Engineer: The target is the Ig-like V-type domain of Xenopus tropicalis Nectin-4: GVVHTEKSMTAVLGTDVTMPCYYQAEAGEKVAQVVWLKKGANGQNMEIALLNTEYGANIFGAYEGRIKEKAPLDPADGGIVLRNAVQPDEGTYLCRVNTFPAGNFDAELELK

The starting design is a 64-residue minibinder: MSEDEMLEEMVEEAKQLIPFYRGEIAAMRRAGETRSPVHLFLEEQLPMTQAKLRRLQRELRRVQ

The two are predicted to dock like this:
Amino acid sequence: GVVHTEKSMTAVLGTDVTMPCYYQAEAGEKVAQVVWLKKGANGQNMEIALLNTEYGANIFGAYEGRIKEKAPLDPADGGIVLRNAVQPDEGTYLCRVNTFPAGNFDAELELK
Amino acid sequence: MSEDEMLEEMVEEAKQLIPFYRGEIAAMRRAGETRSPVHLFLEEQLPMTQAKLRRLQRELRRVQ
């Protein structure tokens, strides 16, 4: 299927930013998990959140305590909230939806 | 939805997740991504999902 997000968003410093990720599934597809990544300055993607349909949310590294998943988790809606935006949060994010049997589907979001 | 119908759906989902987790682990290993937090998470979750499937199958037998 297709992953939908916002191509570009402007963050207001000190506010919470809702970053959408909606998956439009085709018949027979099931969402296993959604992985959020942030592109680093060197082009290296850094995994920041894992939203697993069975085991819940895992927020990684510096983003612990800063990212909130939607509750209850919805397989079609992997959106997250980034709390208290600061200027280093600017950059390119990738929402990757892992499905079975179909595979992985991505969408990019630019946060300014 | 009845209890047995809910359990049947959960069993079927777990049966499909196991080969998915195995496939993702293998793909990340081939790509050299074995140190990623997601890869490590999947390696831990596969045996947990296998155990969950066994529990669900026992529970389904109890209610049928």

How does it sit?

Analyst: Two helices lie against the target's strands. Helix 1 sets Phe20 against target Ala32, Asn98 and Phe100, while helix 2 runs from target Glu47 and Phe60, past Leu50, to loop residues Glu54 and Tyr55. The structures and every gain or loss in binding are computed, with no measurement to confirm them.

Engineer: What does V38L do in helix 2?

Analyst: Binder Val38 rests against target Glu47 and makes a backbone hydrogen bond to it. The variant is predicted to bind worse. Its placement is uncertain, but leucine may be too long here.

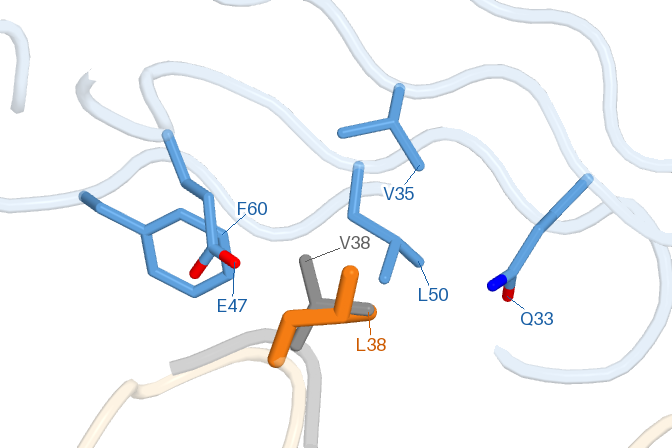
V38L near target Val35, Glu47 and Phe60, with the old side chain gray, the new one orange and target residues blue. Throughout, dashed lines are the polar contacts of just the one model drawn; some don't hold up in repeat predictions, and the text doesn't count them.

Engineer: And F20Y?

Analyst: Binder Phe20 covers target Ala32, Asn98 and Phe100. Predicted binding is weaker. No reliable pose emerges, though the added hydroxyl may be costly to bury.

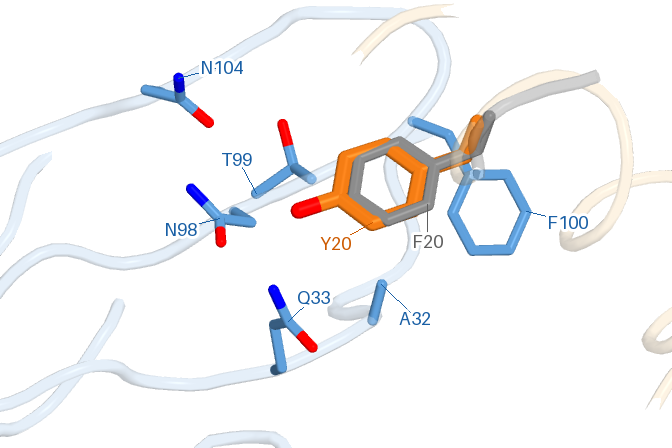
F20Y overlaid on the baseline pose, near target Ala32, Asn98 and Phe100.

Engineer: What about Q16M, F20D, Y21F and F41A together?

Analyst: Binder Gln16 and Phe20 touch target Phe100, binder Tyr21 hydrogen-bonds to target Asn52, and binder Phe41 meets target Leu50, Asn52 and Asn58. The set is predicted to be deleterious. Its pose is unclear; losing two rings and a hydroxyl could all contribute.

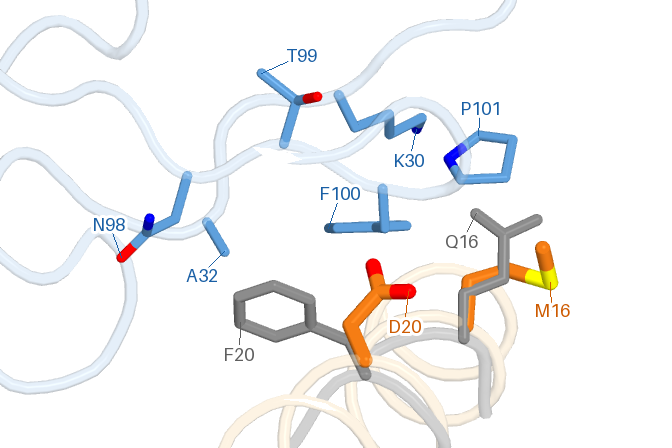
F20D and Q16M overlaid on the baseline pose, near target Ala32, Asn98 and Phe100.

Engineer: How does E13T fare in helix 1?

Analyst: Binder Glu13 only grazes target Phe100. This variant is predicted to bind better and becomes the baseline. Thr13 hydrogen-bonds to target Lys30, suggesting that a short polar side chain suits this spot.

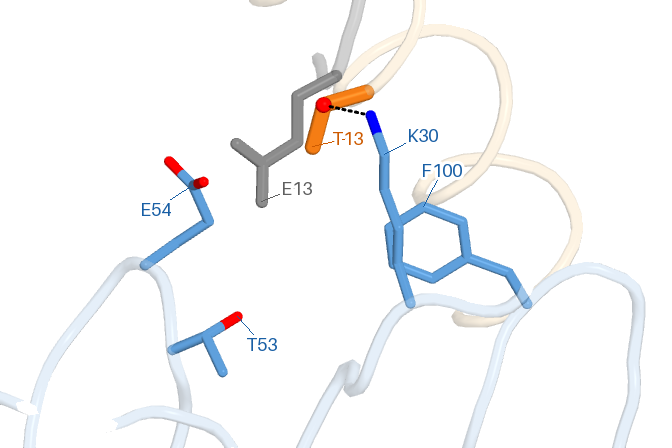
E13T near target Lys30, Glu54 and Phe100.

Engineer: And S36Y, in the binder's loop?

Analyst: Ser36 hydrogen-bonds to target Glu47. Predicted binding is far weaker with tyrosine. The new contacts are uncertain, but the ring may not fit where serine does.

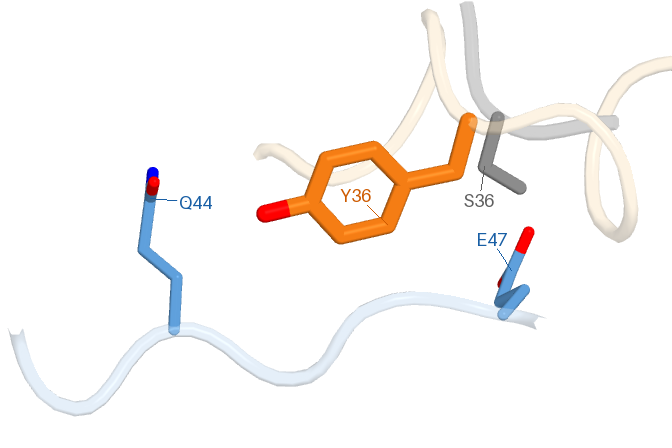
S36Y near target Gln44 and Glu47.

Engineer: Suppose we combine L17Y, F20S, F41Y and M48V?

Analyst: Binder Leu17 and Phe20 share target Ala32, while binder Phe41 and Met48 share target Tyr55. The variant is predicted to bind far worse and cannot be placed reliably. Packing may suffer along both helices.

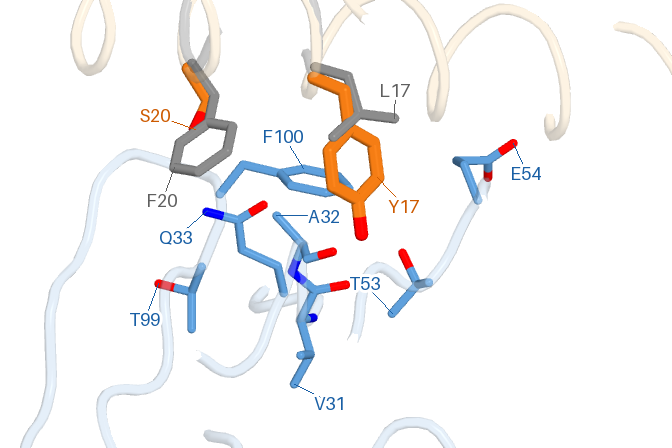
L17Y and F20S overlaid on the baseline pose, near target Ala32, Glu54 and Phe100.

Engineer: What happens with Q45F?

Analyst: Binder Gln45, in helix 2, lies against target Tyr55. Predicted binding is far stronger, and the mutation joins the baseline. Phe45 keeps that contact and adds target Leu50 and Asn52. Its ring probably buries the leucine and tyrosine surfaces better than a polar amide can.

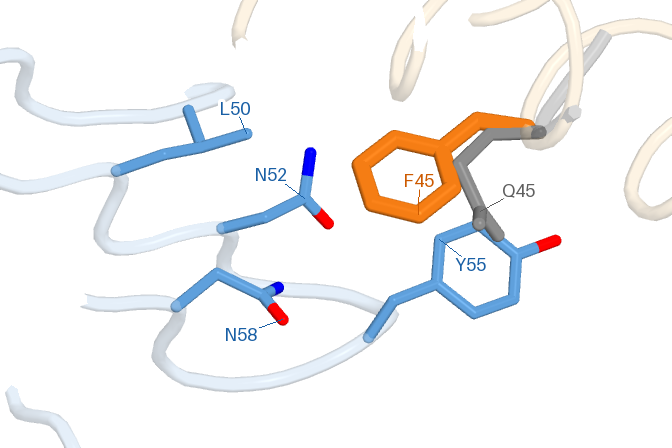
Q45F near target Leu50, Asn52 and Tyr55.

Engineer: And L42N, a turn away?

Analyst: Binder Leu42 just brushes target Gln33. The mutation is predicted to be neutral, so the baseline stands. Asn42 hydrogen-bonds to that glutamine, and contacts appear elsewhere, but the bond may merely repay the cost of shedding water.

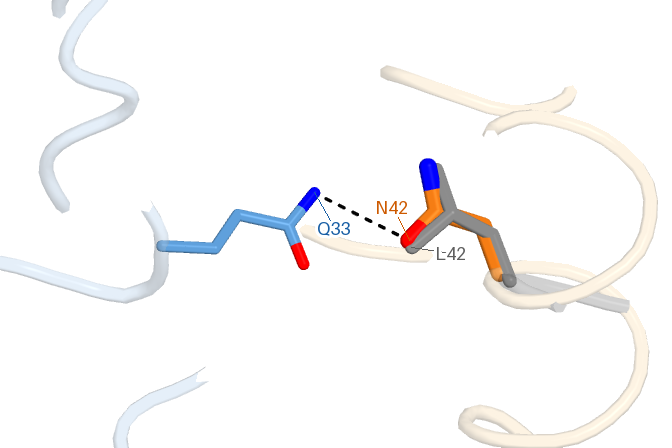
L42N beside target Gln33.

Engineer: What of L17R, S36R, P37N and V38L?

Analyst: Binder Leu17 touches target Glu54 and Phe100, while binder Ser36, Pro37 and Val38 together engage target Glu47 and Phe60. The set is predicted to be strongly deleterious, with no dependable pose. V38L is already unfavorable alone, and the others may compound it.

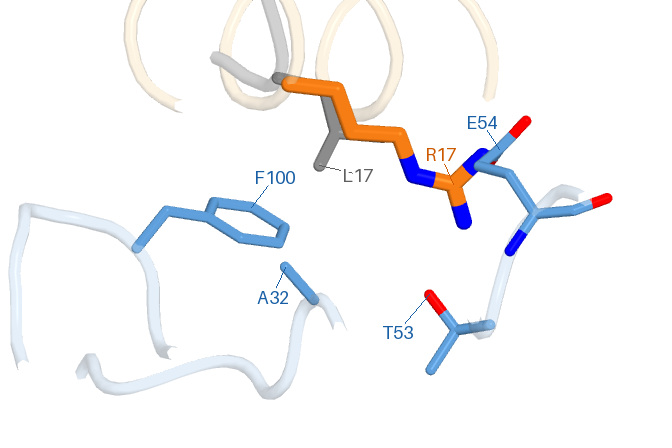
L17R overlaid on the baseline pose, near target Ala32, Glu54 and Phe100.

Engineer: How about F41L?

Analyst: Binder Phe41 now sits against target Leu50, Asn58 and Phe60. Predicted binding is about the same, and the baseline stays. Leucine reaches the same partners, so the ring seems dispensable.

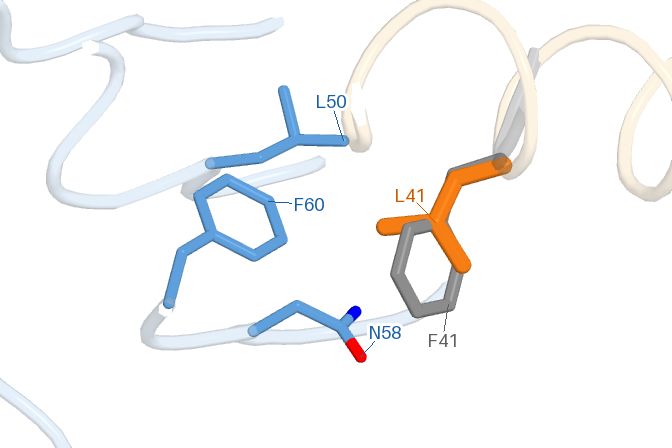
F41L near target Leu50, Asn58 and Phe60.

Engineer: And V38R?

Analyst: Binder Val38 nestles against target Glu47 and Phe60. The variant is predicted to bind far worse. Arg38 keeps the backbone bond to target Glu47, adds a salt bridge with it and touches target Val35, but approaches target Arg96. Repulsion may contribute, although leucine's result suggests that size matters too.

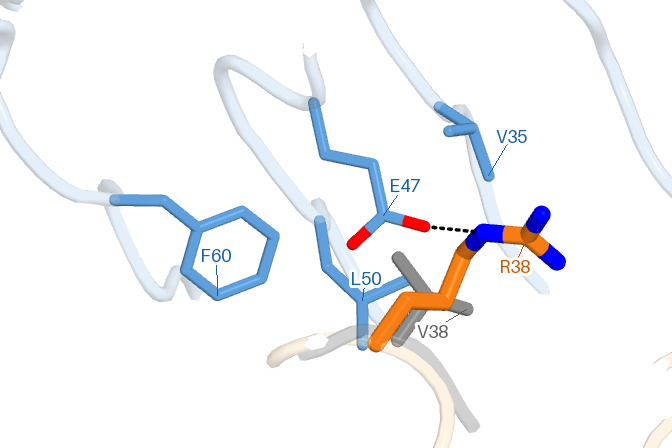
V38R near target Val35, Glu47 and Phe60.

Engineer: What do P37I, L42E, M48F and T49D do?

Analyst: Binder Pro37 touches target Phe60, and binder Leu42 skims target Gln33. Binder Met48 leans on target Tyr55, to which binder Thr49 hydrogen-bonds. Predicted binding is much weaker. Without a trustworthy pose, the added negative charges and altered packing are only possible causes.

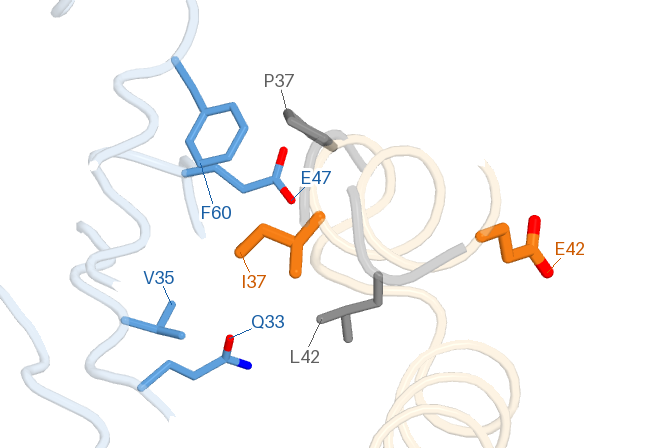
P37I and L42E near target Gln33, Glu47 and Phe60.

Engineer: What about Q16M alone?

Analyst: Binder Gln16 rests on target Phe100. The mutation is predicted to be neutral and is not kept. Methionine also reaches target Pro101, apparently to little effect.

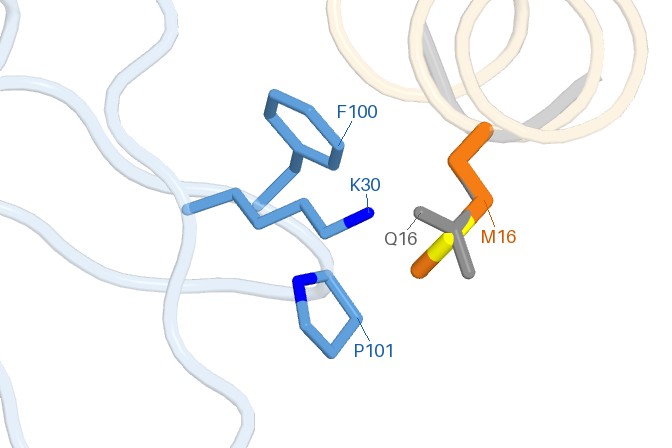
Q16M near target Lys30, Phe100 and Pro101.

Engineer: And P37W, F45Y, M48L and T49A?

Analyst: Binder Pro37 meets target Phe60, while binder Phe45, Met48 and Thr49 gather around target Tyr55. This variant is predicted to bind worse. Trp37 adds a backbone hydrogen bond to target Glu47, and binder Tyr45 bonds to target Asn58, but binder Ala49 retains only the backbone bond to target Tyr55. Losing threonine's hydroxyl may outweigh the gains, though no variant isolates it.

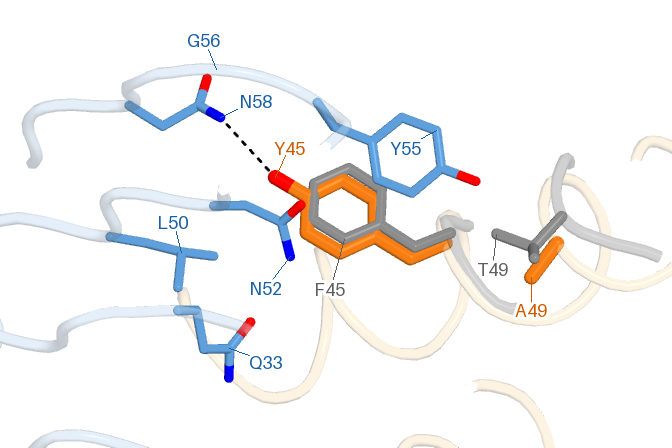
F45Y and T49A near target Leu50, Tyr55 and Asn58.

Engineer: How about D4E, Q16W, F41L and L42N?

Analyst: Binder Asp4 has no lasting target contact. Position 16 touches target Phe100, position 41 meets target Leu50, Asn58 and Phe60, and position 42 grazes target Gln33. The set is predicted to be beneficial, and all four enter the baseline. Trp16 spans target Lys30, Ala32 and Phe100. On the binder, Glu4 stays free, Leu41 keeps its partners, and Asn42 hydrogen-bonds to target Gln33. Since F41L and L42N are each neutral alone, the broad tryptophan ring plausibly helps, but the gain belongs to the combination.

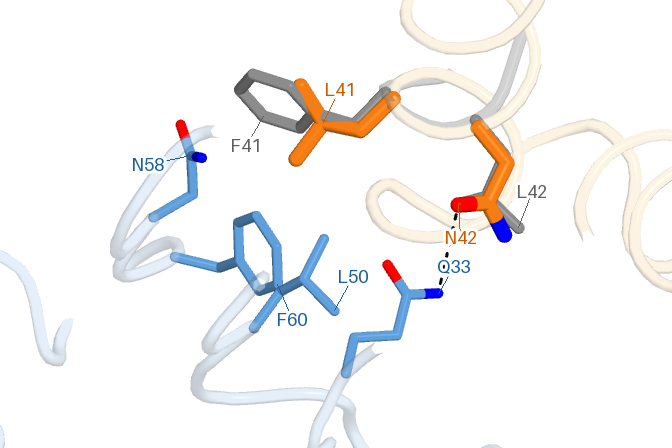
F41L and L42N near target Gln33, Leu50 and Phe60.

Engineer: And L17S, F20A, S36N and M48V?

Analyst: Binder Leu17 touches target Ala32 and Glu54, and binder Phe20 covers target Ala32, Gln33 and Asn98 through Phe100. Binder Ser36 and Met48 engage target Glu47 and Tyr55, respectively. Predicted binding is weaker. Asn36 and Val48 keep those partners, but Ser17 loses steady contact and Ala20 retains only target Phe100. Binder Val38 also loses its backbone bond. Reduced nonpolar burial along helix 1 is a likely contributor.

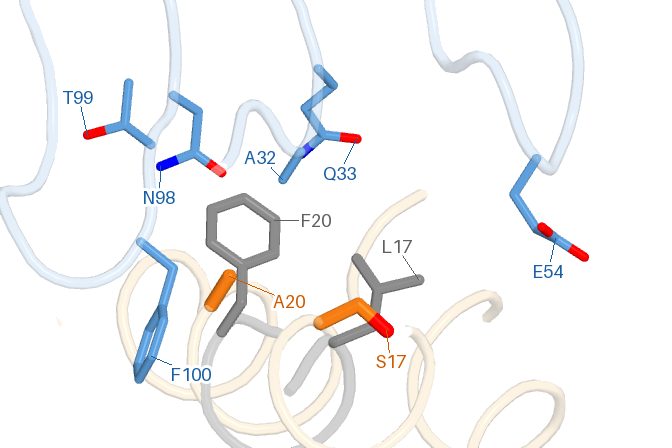
F20A and L17S near target Ala32, Glu54 and Phe100.

Engineer: Which design is best overall?

Analyst: The one carrying D4E, E13T, Q16W, F41L, L42N and Q45F, which has a confidently modelled interface and is predicted to bind far better than the start: MSEEEMLEEMVETAKWLIPFYRGEIAAMRRAGETRSPVHLLNEEFLPMTQAKLRRLQRELRRVQ

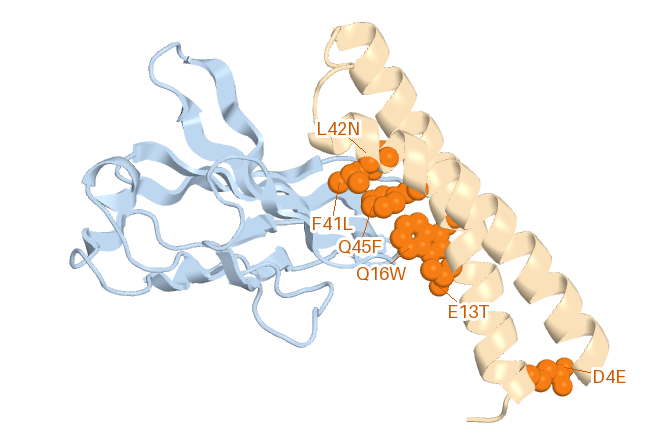
The final complex, with the target pale blue, the binder pale orange and side chains that differ from the start as orange spheres.

Engineer: So what does this target want from a binder?

Analyst: The predictions favor nonpolar packing on two patches. Binder Trp16, Leu17 and Phe20 cover the area around target Ala32 and Phe100. Binder Phe45, Met48 and either leucine or phenylalanine at 41 cover target Leu50, Tyr55 and Phe60.

Around these, the models favor threonine at binder position 13 and retain polar links from binder Tyr21, Thr49 and Lys52 to target Asn52, Tyr55 and Glu54, respectively. Near target Glu47, they prefer the binder's compact Ser36, Pro37 and Val38.

The predictions argue against a bulky ring at binder position 36, longer or positive side chains at 38, tyrosine at 20, and shrinking 17 and 20 together. An extra hydrogen bond or salt bridge does not by itself ensure stronger predicted binding.